# Side-chain swaps in an antibody against a Polaribacter plasmid stabilization protein

The starting design was an antibody Fv set against a plasmid stabilization protein from Polaribacter, or possibly one domain of it. All structures and binding effects here were computed, and none was measured experimentally.

Target: MIIKWTDLAYDSFEDEIDFIINKWNKKEALKFSVLVQGFLILLEENPYLGKMSSYKGFRQFVLSTQTKIWYKIDEKMEIIYISFFWNNKKHPTNLIKYLK

Starting design: VH: DVQLQESGPSLVKPSQTLSLTCSVTGDSVSNRGWSWIRKFPGNRLEYMGYVTRLGVATYNPSLKSRISITRDTSKNQYYLDLNSVTTEDTATYYCANRNLNYWGQGTLVTVSA VL: DIVLTQSPATLSVTPGNSVSLSCRASQSIRFILHWYQQKSHESPRLLIKYATVRMSGIPSRFRGRGRGTRFRLSINSVETEDFGMYFCQQDADFPPTFGGGTKLEIK

Predicted structure:
Amino acid sequence: MIIKWTDLAYDSFEDEIDFIINKWNKKEALKFSVLVQGFLILLEENPYLGKMSSYKGFRQFVLSTQTKIWYKIDEKMEIIYISFFWNNKKHPTNLIKYLK
Amino acid sequence: DVQLQESGPSLVKPSQTLSLTCSVTGDSVSNRGWSWIRKFPGNRLEYMGYVTRLGVATYNPSLKSRISITRDTSKNQYYLDLNSVTTEDTATYYCANRNLNYWGQGTLVTVSA
Amino acid sequence: DIVLTQSPATLSVTPGNSVSLSCRASQSIRFILHWYQQKSHESPRLLIKYATVRMSGIPSRFRGRGRGTRFRLSINSVETEDFGMYFCQQDADFPPTFGGGTKLEIK
Repeated sequence: MIIKWTDLAYDSFEDEIDFIINKWNKKEALKFSVLVQGFLILLEENPYLGKMSSYKGFRQFVLSTQTKIWYKIDEKMEIIYISFFWNNKKHPTNLIKYLK
Repeated sequence: DVQLQESGPSLVKPSQTLSLTCSVTGDSVSNRGWSWIRKFPGNRLEYMGYVTRLGVATYNPSLKSRISITRDTSKNQYYLDLNSVTTEDTATYYCANRNLNYWGQGTLVTVSA
Repeated sequence: DIVLTQSPATLSVTPGNSVSLSCRASQSIRFILHWYQQKSHESPRLLIKYATVRMSGIPSRFRGRGRGTRFRLSINSVETEDFGMYFCQQDADFPPTFGGGTKLEIK
């Protein structure tokens, strides 16, 4: 399948990069970026790796101890939409805002 | 391993339909999405379109009215039809999977009177 | 459509030297940029996905970098087998598009 990014996915990815730079350094942020890129290649061949969530159509996968990636699959068009990145240090009620 | 091979005519007259076949071995044609790409003289590559595992096709808008991509799961093949060709459709045509990591060897099609 | 502009069009190099090939996008494609090698009479060979990730079997002398609109492919200590055409390709927006290519040739 082919991967596309939503605007929210890109914005939340940049937020994760900024979080990592602020907490650690740019070197760790680069490692996270490479981790994401490697995961995308795996996901292209294995779209169902992420667990189905309780929110209709969304799947989630644990990337690191603090970050999950959320995505949806358009089966008809064979497109995987990266929906957003979620930091588990954020309040869980804010997650629902991303799921709309 | 997945292998792809293009077949079809090497010469097509203007205004005719260019029809190519891609034979797939090493996987079922129904298990992946599949693409057609062409390379013009001068090394310009153009993505033509794809068909999904469900048989749903999507085409480059530049070709939308002229192109059809279909498949036959019983023969493990998928097809390109390009209508109303001109000399500008002369190119090497490649079949490939949707992610473009498995390619056929390519077949040159010349459009000439 | 997203236009990819590759430069230089031709790059002449003596084996053993290093080179860098450029690809620029007409708008941001994040890191959804892939690199292909095509030798004479062969089909394209995928080298690098997502700007930086080498595919299995690709030598470590190939290194991709970049994000947004500017990307580079570096080849350290070019070997005689490396000569041929190099294409960048985006898949951030439909249709996928390719750069015009860089020909790497022996000096």

H: and L: mark the binder's heavy and light chains; unprefixed residues belong to the target. Numbering runs sequentially along each chain.

The heavy chain sat against the target's Glu75–Glu78 segment, with H:Arg98 also reaching Ile2. The light chain covered a helical face: L:Phe31 lay against Trp5, Phe13, Gln37 and Leu40, and L:Tyr50 against Gln37, Leu40, Ile41 and Glu44. Salt bridges included H:Arg53 to Glu78, L:Lys49 to Glu44 and L:Arg67 to Glu14.

## Trial 1: H:T52R and L:F31G

H:T52R with L:F31G was predicted to destabilize the complex greatly relative to the start, and no reliable pose emerged. Arginine may have crowded the CDR-H2 site beside Met77 and Glu78, while glycine removed CDR-L1's ring from a largely hydrophobic patch.

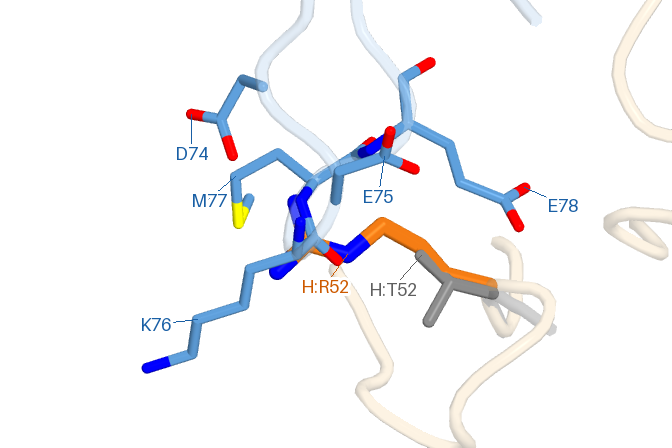
H:T52R near Met77 and Glu78, with the old side chain gray, the new one orange and target residues blue. In every panel, a dashed line is a polar contact in that particular model; the discussion ignores those that don't recur across predictions.

## Trial 2: H:L54E, H:R98G, H:N99D and L:R30I

Large destabilization was predicted for H:L54E, H:R98G, H:N99D and L:R30I, with placement uncertain. The swaps put acids near Glu75 and Glu44, inviting repulsion, and removed arginines that had bonded to the Met77–Glu78 backbone and to Asp7.

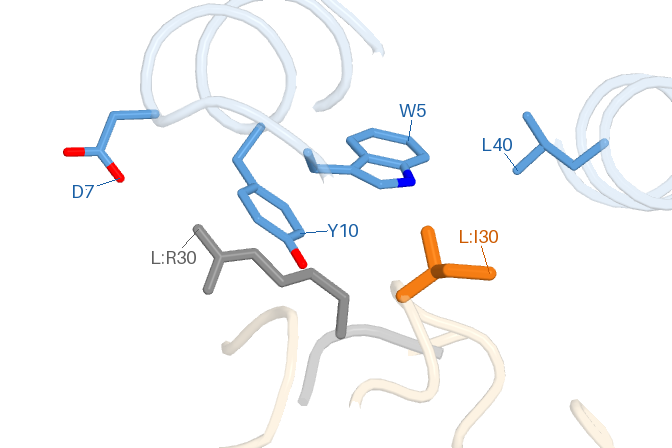
L:R30I near Trp5, Asp7 and Tyr10.

## Trial 3: H:L54R and L:Y50N

H:L54R and L:Y50N were predicted to destabilize the complex severely, leaving the pose unresolved. H:Leu54 had only grazed the target, so suspicion fell on CDR-L2, where asparagine could hardly cover Leu40 and Ile41 as tyrosine had.

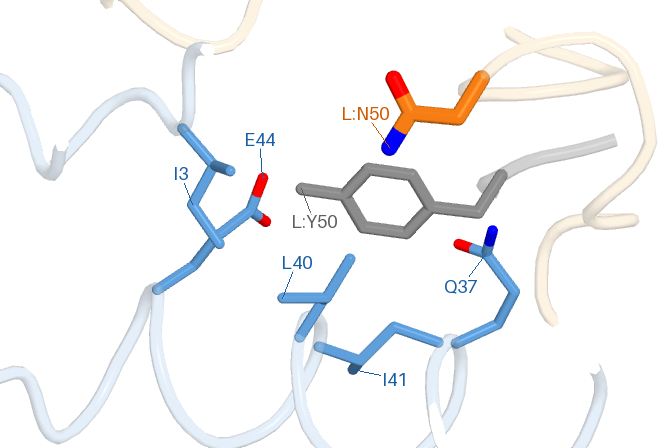
L:Y50N near Leu40, Ile41 and Glu44.

## Trial 4: H:N99L and L:A92K

H:N99L and L:A92K were predicted to stabilize the complex and were carried forward. In CDR-H3, leucine traded a hydrogen bond to Glu45 for packing against Glu44 and Glu45, whose side chains have nonpolar stems. In CDR-L3, position 92 gained a backbone hydrogen bond to Lys4, and L:Asp91 a salt bridge to it. These gains perhaps outweighed losing L:Arg30's bridge to Asp7.

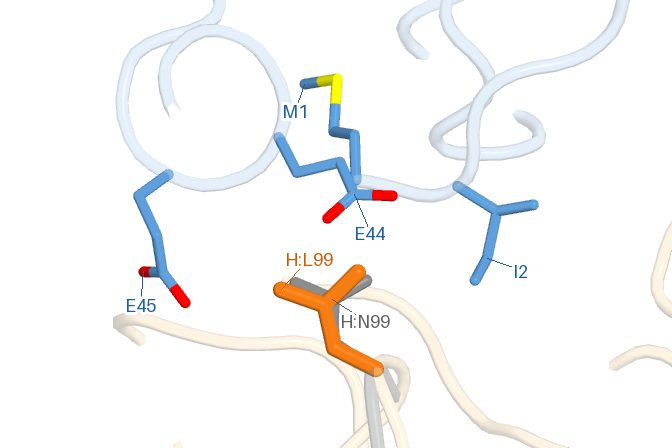
H:N99L near Glu44 and Glu45.

## Trial 5: L:R30H and L:Y50R

With L:R30H and L:Y50R came further predicted stabilization, making this the best design so far. Histidine kept the contact with Tyr10. Arginine gave up Ile41 but still lay along Leu40, hydrogen-bonded to Gln37 and formed a salt bridge with Glu44, a plausible benefit of its length and charge.

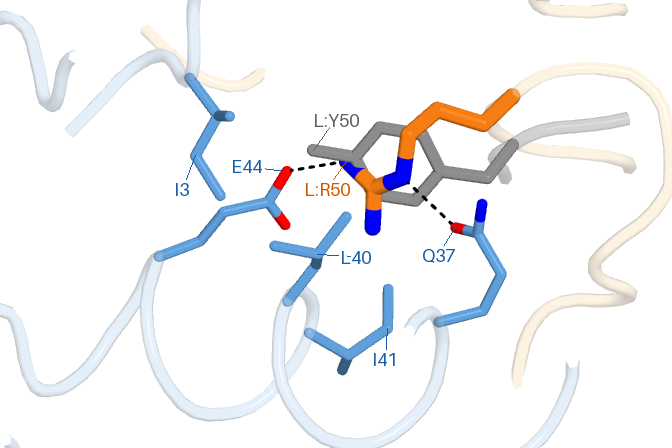
L:Y50R near Gln37, Leu40 and Glu44.

## Trial 6: H:R98L and L:D91S

H:R98L plus L:D91S was predicted to destabilize the complex sharply against the trial 5 design, and gave no dependable pose. Leucine could not reproduce arginine's hydrogen bonds to the Met77–Glu78 backbone or its salt bridge with Glu78. Serine removed a negative charge near Lys4.

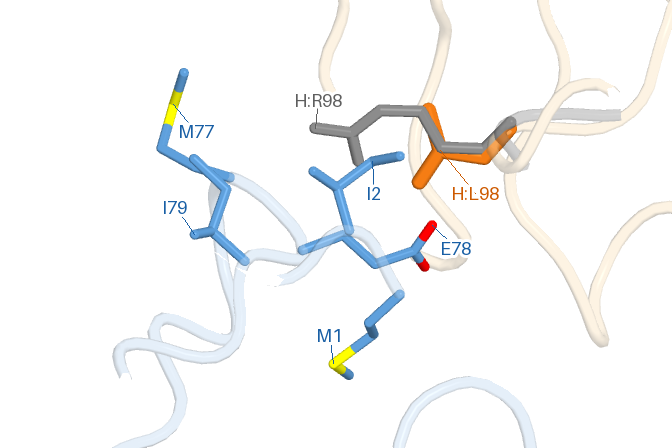
H:R98L near Ile2, Met77 and Glu78.

## Trial 7: H:R98K and L:F31Y

Although chemically conservative, H:R98K and L:F31Y were predicted to destabilize the complex greatly. Lysine kept the backbone bonds but lost the Glu78 salt bridge. Tyrosine reached Phe13 and hydrogen-bonded to Glu14 but left Trp5, suggesting that its hydroxyl repositioned the ring.

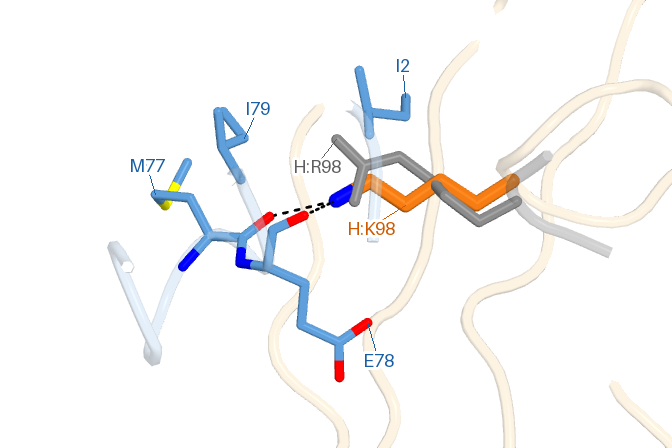
H:R98K near Ile2, Met77 and Glu78.

## Trial 8: H:Y50L and L:D93K

The prediction for H:Y50L with L:D93K was a less stable complex. Leucine, lacking a hydroxyl, lost the hydrogen bond to Met77's backbone and made no lasting contact. Position 93 only brushed Lys4 before and after, making the heavy-chain swap the likelier cause.

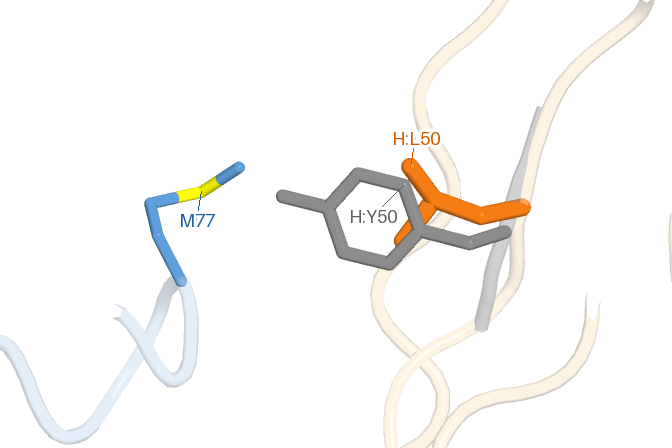
H:Y50L near Met77.

## Trial 9: H:V56L and L:D93E

H:V56L and L:D93E were predicted to destabilize the complex substantially. The pose shifted, position 56 left Lys76, and H:Tyr50 and H:Thr52 lost Met77. The contacts did not reveal why such modest swaps moved the binder.

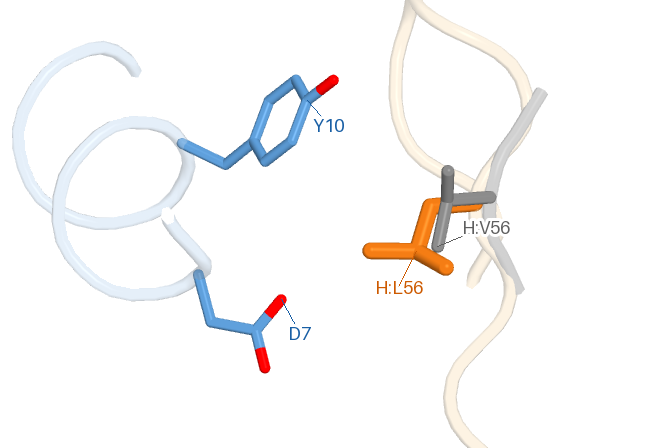
H:V56L, with the target's Asp7 and Tyr10 drawn.

## Trial 10: H:T52I and L:R50T

For H:T52I with L:R50T, a large loss of stability was predicted, without a trustworthy pose. Isoleucine replaced a hydroxyl with extra bulk beside Met77, and threonine was probably too short to span Gln37 to Glu44.

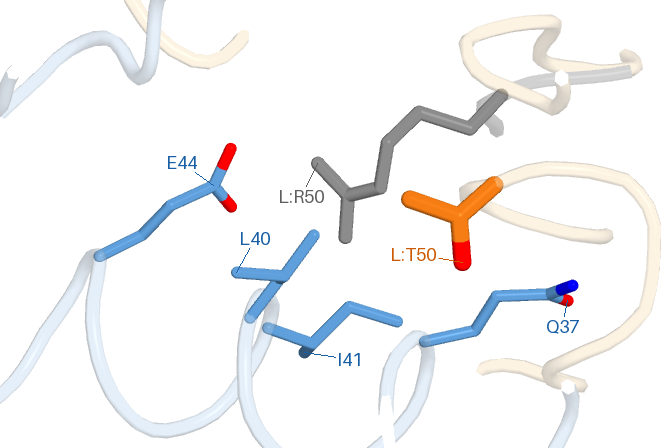
L:R50T near Gln37, Leu40 and Glu44.

## Trial 11: H:G33A, H:R53Y, H:T58W and L:H30D

Together, H:G33A, H:R53Y, H:T58W and L:H30D were predicted to destabilize the complex severely, and its geometry was uncertain. Both H:Gly33 and H:Arg53 had held Glu78 through backbone bonds, arginine adding a salt bridge. Lost charge pairing, tryptophan's bulk beside Met77 or an acid beside Tyr10 could each have contributed.

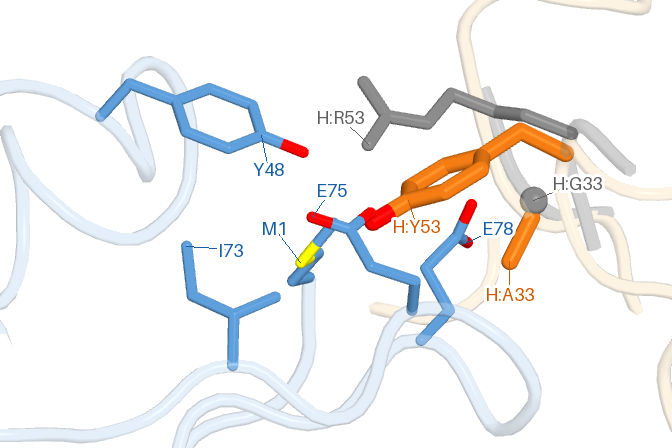
H:R53Y and H:G33A near Glu75 and Glu78.

## Trial 12: H:R98Y and L:R50Y

H:R98Y and L:R50Y were predicted to make the complex far less stable. L:Tyr50 recovered its original contacts, including Ile41. H:Tyr98 rested on Ile2 and Glu78 without arginine's polar bonds, and H:Gly33 lost Glu78, hinting that the ring disturbed this site.

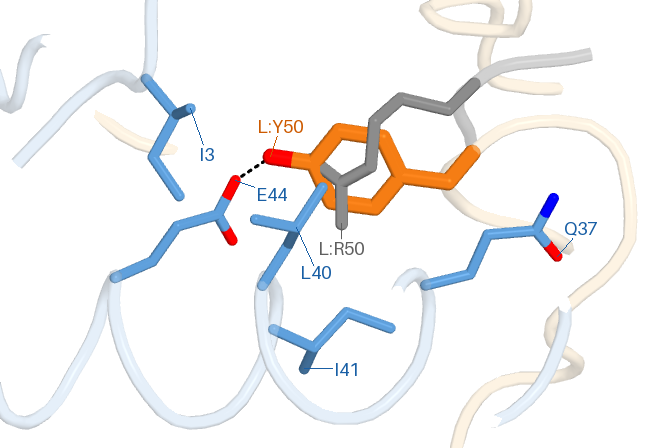
L:R50Y near Leu40, Ile41 and Glu44.

## Trial 13: H:T52D and L:F31Q

Strong destabilization was predicted for H:T52D with L:F31Q, and no pose could be trusted. Aspartate risked repelling Glu78, while polar glutamine replaced the ring that had packed against Trp5 and Tyr10.

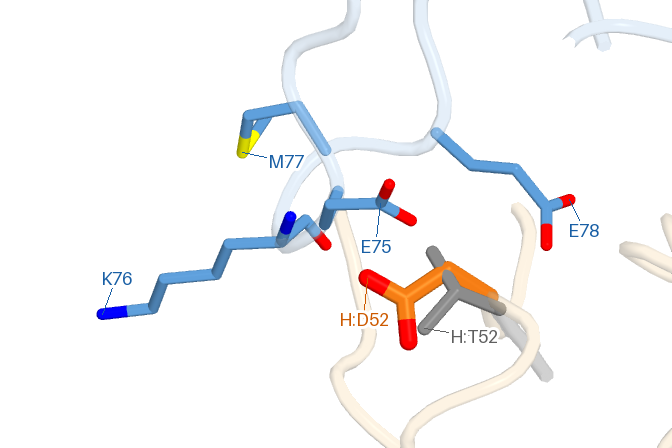
H:T52D near Met77 and Glu78.

## Trial 14: H:R98L, L:R50Y, L:D91S and L:F94H

H:R98L, L:R50Y, L:D91S and L:F94H were predicted to stabilize the complex, replacing trial 5 as the best design so far. Leucine exchanged polar bonds for packing against Met1, Ile2 and Glu78, and tyrosine again covered Ile41. Serine kept a backbone bond to Lys4, which position 94 still only grazed. H:Thr52 gained a hydrogen bond to Lys76's backbone.

H:R98L and L:D91S had fared poorly in trial 6, so adding L:R50Y, L:F94H or both changed the result. A swap's value evidently depended on its partners.

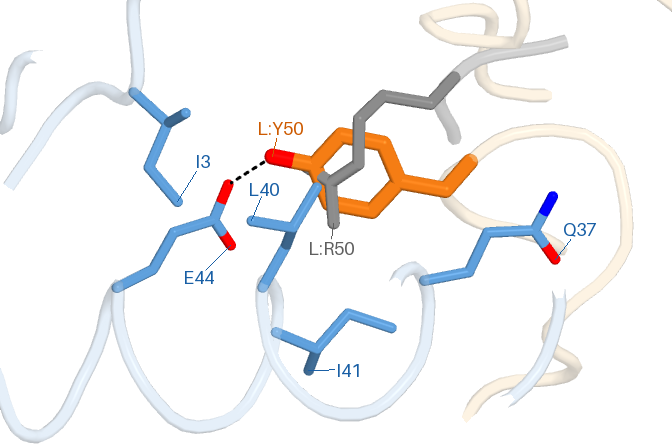
L:R50Y near Gln37, Ile41 and Glu44.

## Trial 15: L:Y50D and L:K92Q

Against the trial 14 design, L:Y50D and L:K92Q were predicted to destabilize the complex greatly, with no reliable placement. Aspartate removed the ring and brought negative charge toward Glu44; glutamine replaced a lysine that now lay against Tyr10.

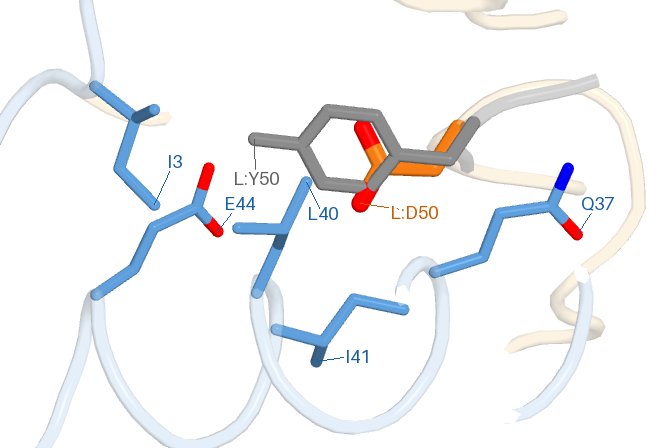
L:Y50D near Leu40, Ile41 and Glu44.

## Trial 16: H:L98K and L:H30F

H:L98K and L:H30F brought a steep predicted fall in stability. Phenylalanine kept histidine's contacts with Trp5, Tyr10 and Phe13. Lysine bonded to the Met77–Glu78 backbone but left Met1, while H:Gly33 and H:Tyr50 lost their bonds to that segment. New hydrogen bonds may thus have come at the expense of existing ones.

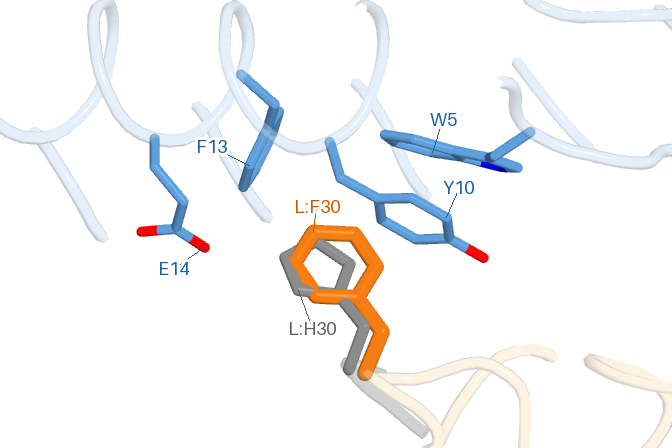
L:H30F near Trp5, Tyr10 and Phe13.

## Trial 17: H:L54V and L:F31V

The pair H:L54V and L:F31V was predicted to destabilize the complex. Position 54 stayed peripheral. L:Val31 retained Gln37 but lost Trp5, Phe13 and Leu40, suggesting that hydrophobicity without reach was insufficient.

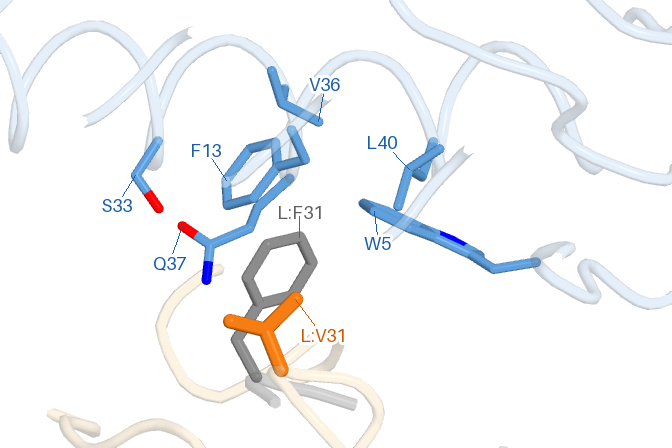
L:F31V near Trp5, Phe13, Gln37 and Leu40.

## Trial 18: H:T52I and L:Y50I

H:T52I and L:Y50I were predicted to destabilize the complex severely, leaving its arrangement in doubt. Isoleucine could supply neither threonine's hydroxyl near Lys76 nor tyrosine's broad ring and hydrogen bond to Glu44.

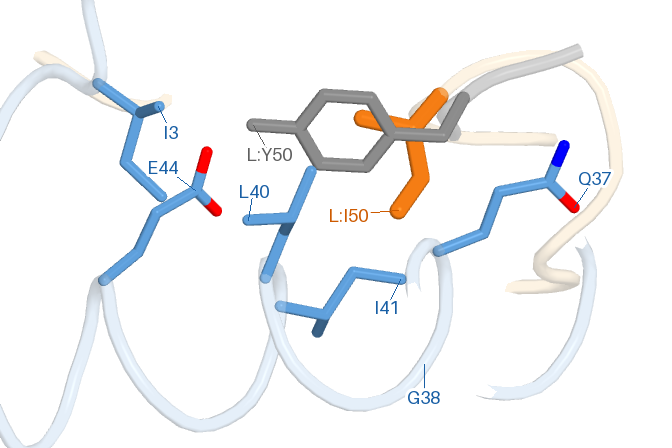
L:Y50I near Leu40, Ile41 and Glu44.

## The resulting design

Trial 14 gave the best design overall, predicted to form a far more stable complex than the start, with a confidently modelled interface. It carried H:R98L, H:N99L, L:R30H, L:D91S, L:A92K and L:F94H, with L:50 restored to tyrosine.

Final design: VH: DVQLQESGPSLVKPSQTLSLTCSVTGDSVSNRGWSWIRKFPGNRLEYMGYVTRLGVATYNPSLKSRISITRDTSKNQYYLDLNSVTTEDTATYYCANLLLNYWGQGTLVTVSA VL: DIVLTQSPATLSVTPGNSVSLSCRASQSIHFILHWYQQKSHESPRLLIKYATVRMSGIPSRFRGRGRGTRFRLSINSVETEDFGMYFCQQSKDHPPTFGGGTKLEIK

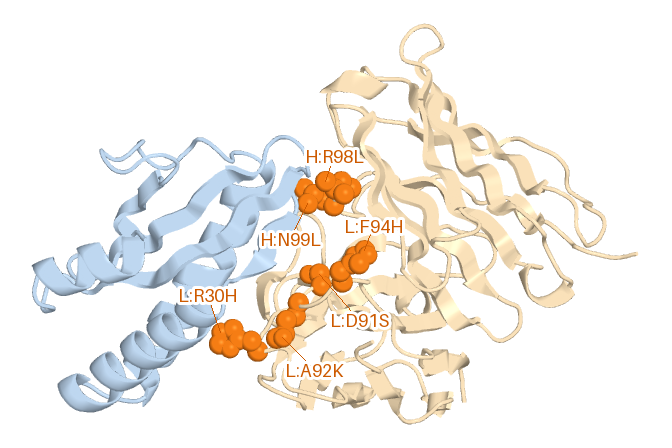
The whole final complex, with the target pale blue, the binder pale orange and side chains differing from the start as orange spheres.

## What the predictions favor against this target

On the helical face, the predictions favored phenylalanine at L:31 against Trp5, Phe13 and Leu40, with L:His30 alongside. L:50 suited a long side chain able to cover Leu40 and bond to Glu44: tyrosine or, in one background, arginine.

Around Lys76–Glu78, they favored keeping H:Gly33, small polar H:Thr52, the hydroxyl of H:Tyr50 and the charge of H:Arg53. Leucine suited H:99 beside Glu44, and suited H:98 beside Met1 and Ile2 only with the accompanying light-chain swaps.

The predictions argued against shortening L:31 or L:50, replacing H:Thr52, using lysine at H:98 and placing acids near Glu44 or Glu78. Because every trial combined swaps, these single-position preferences remain inferences.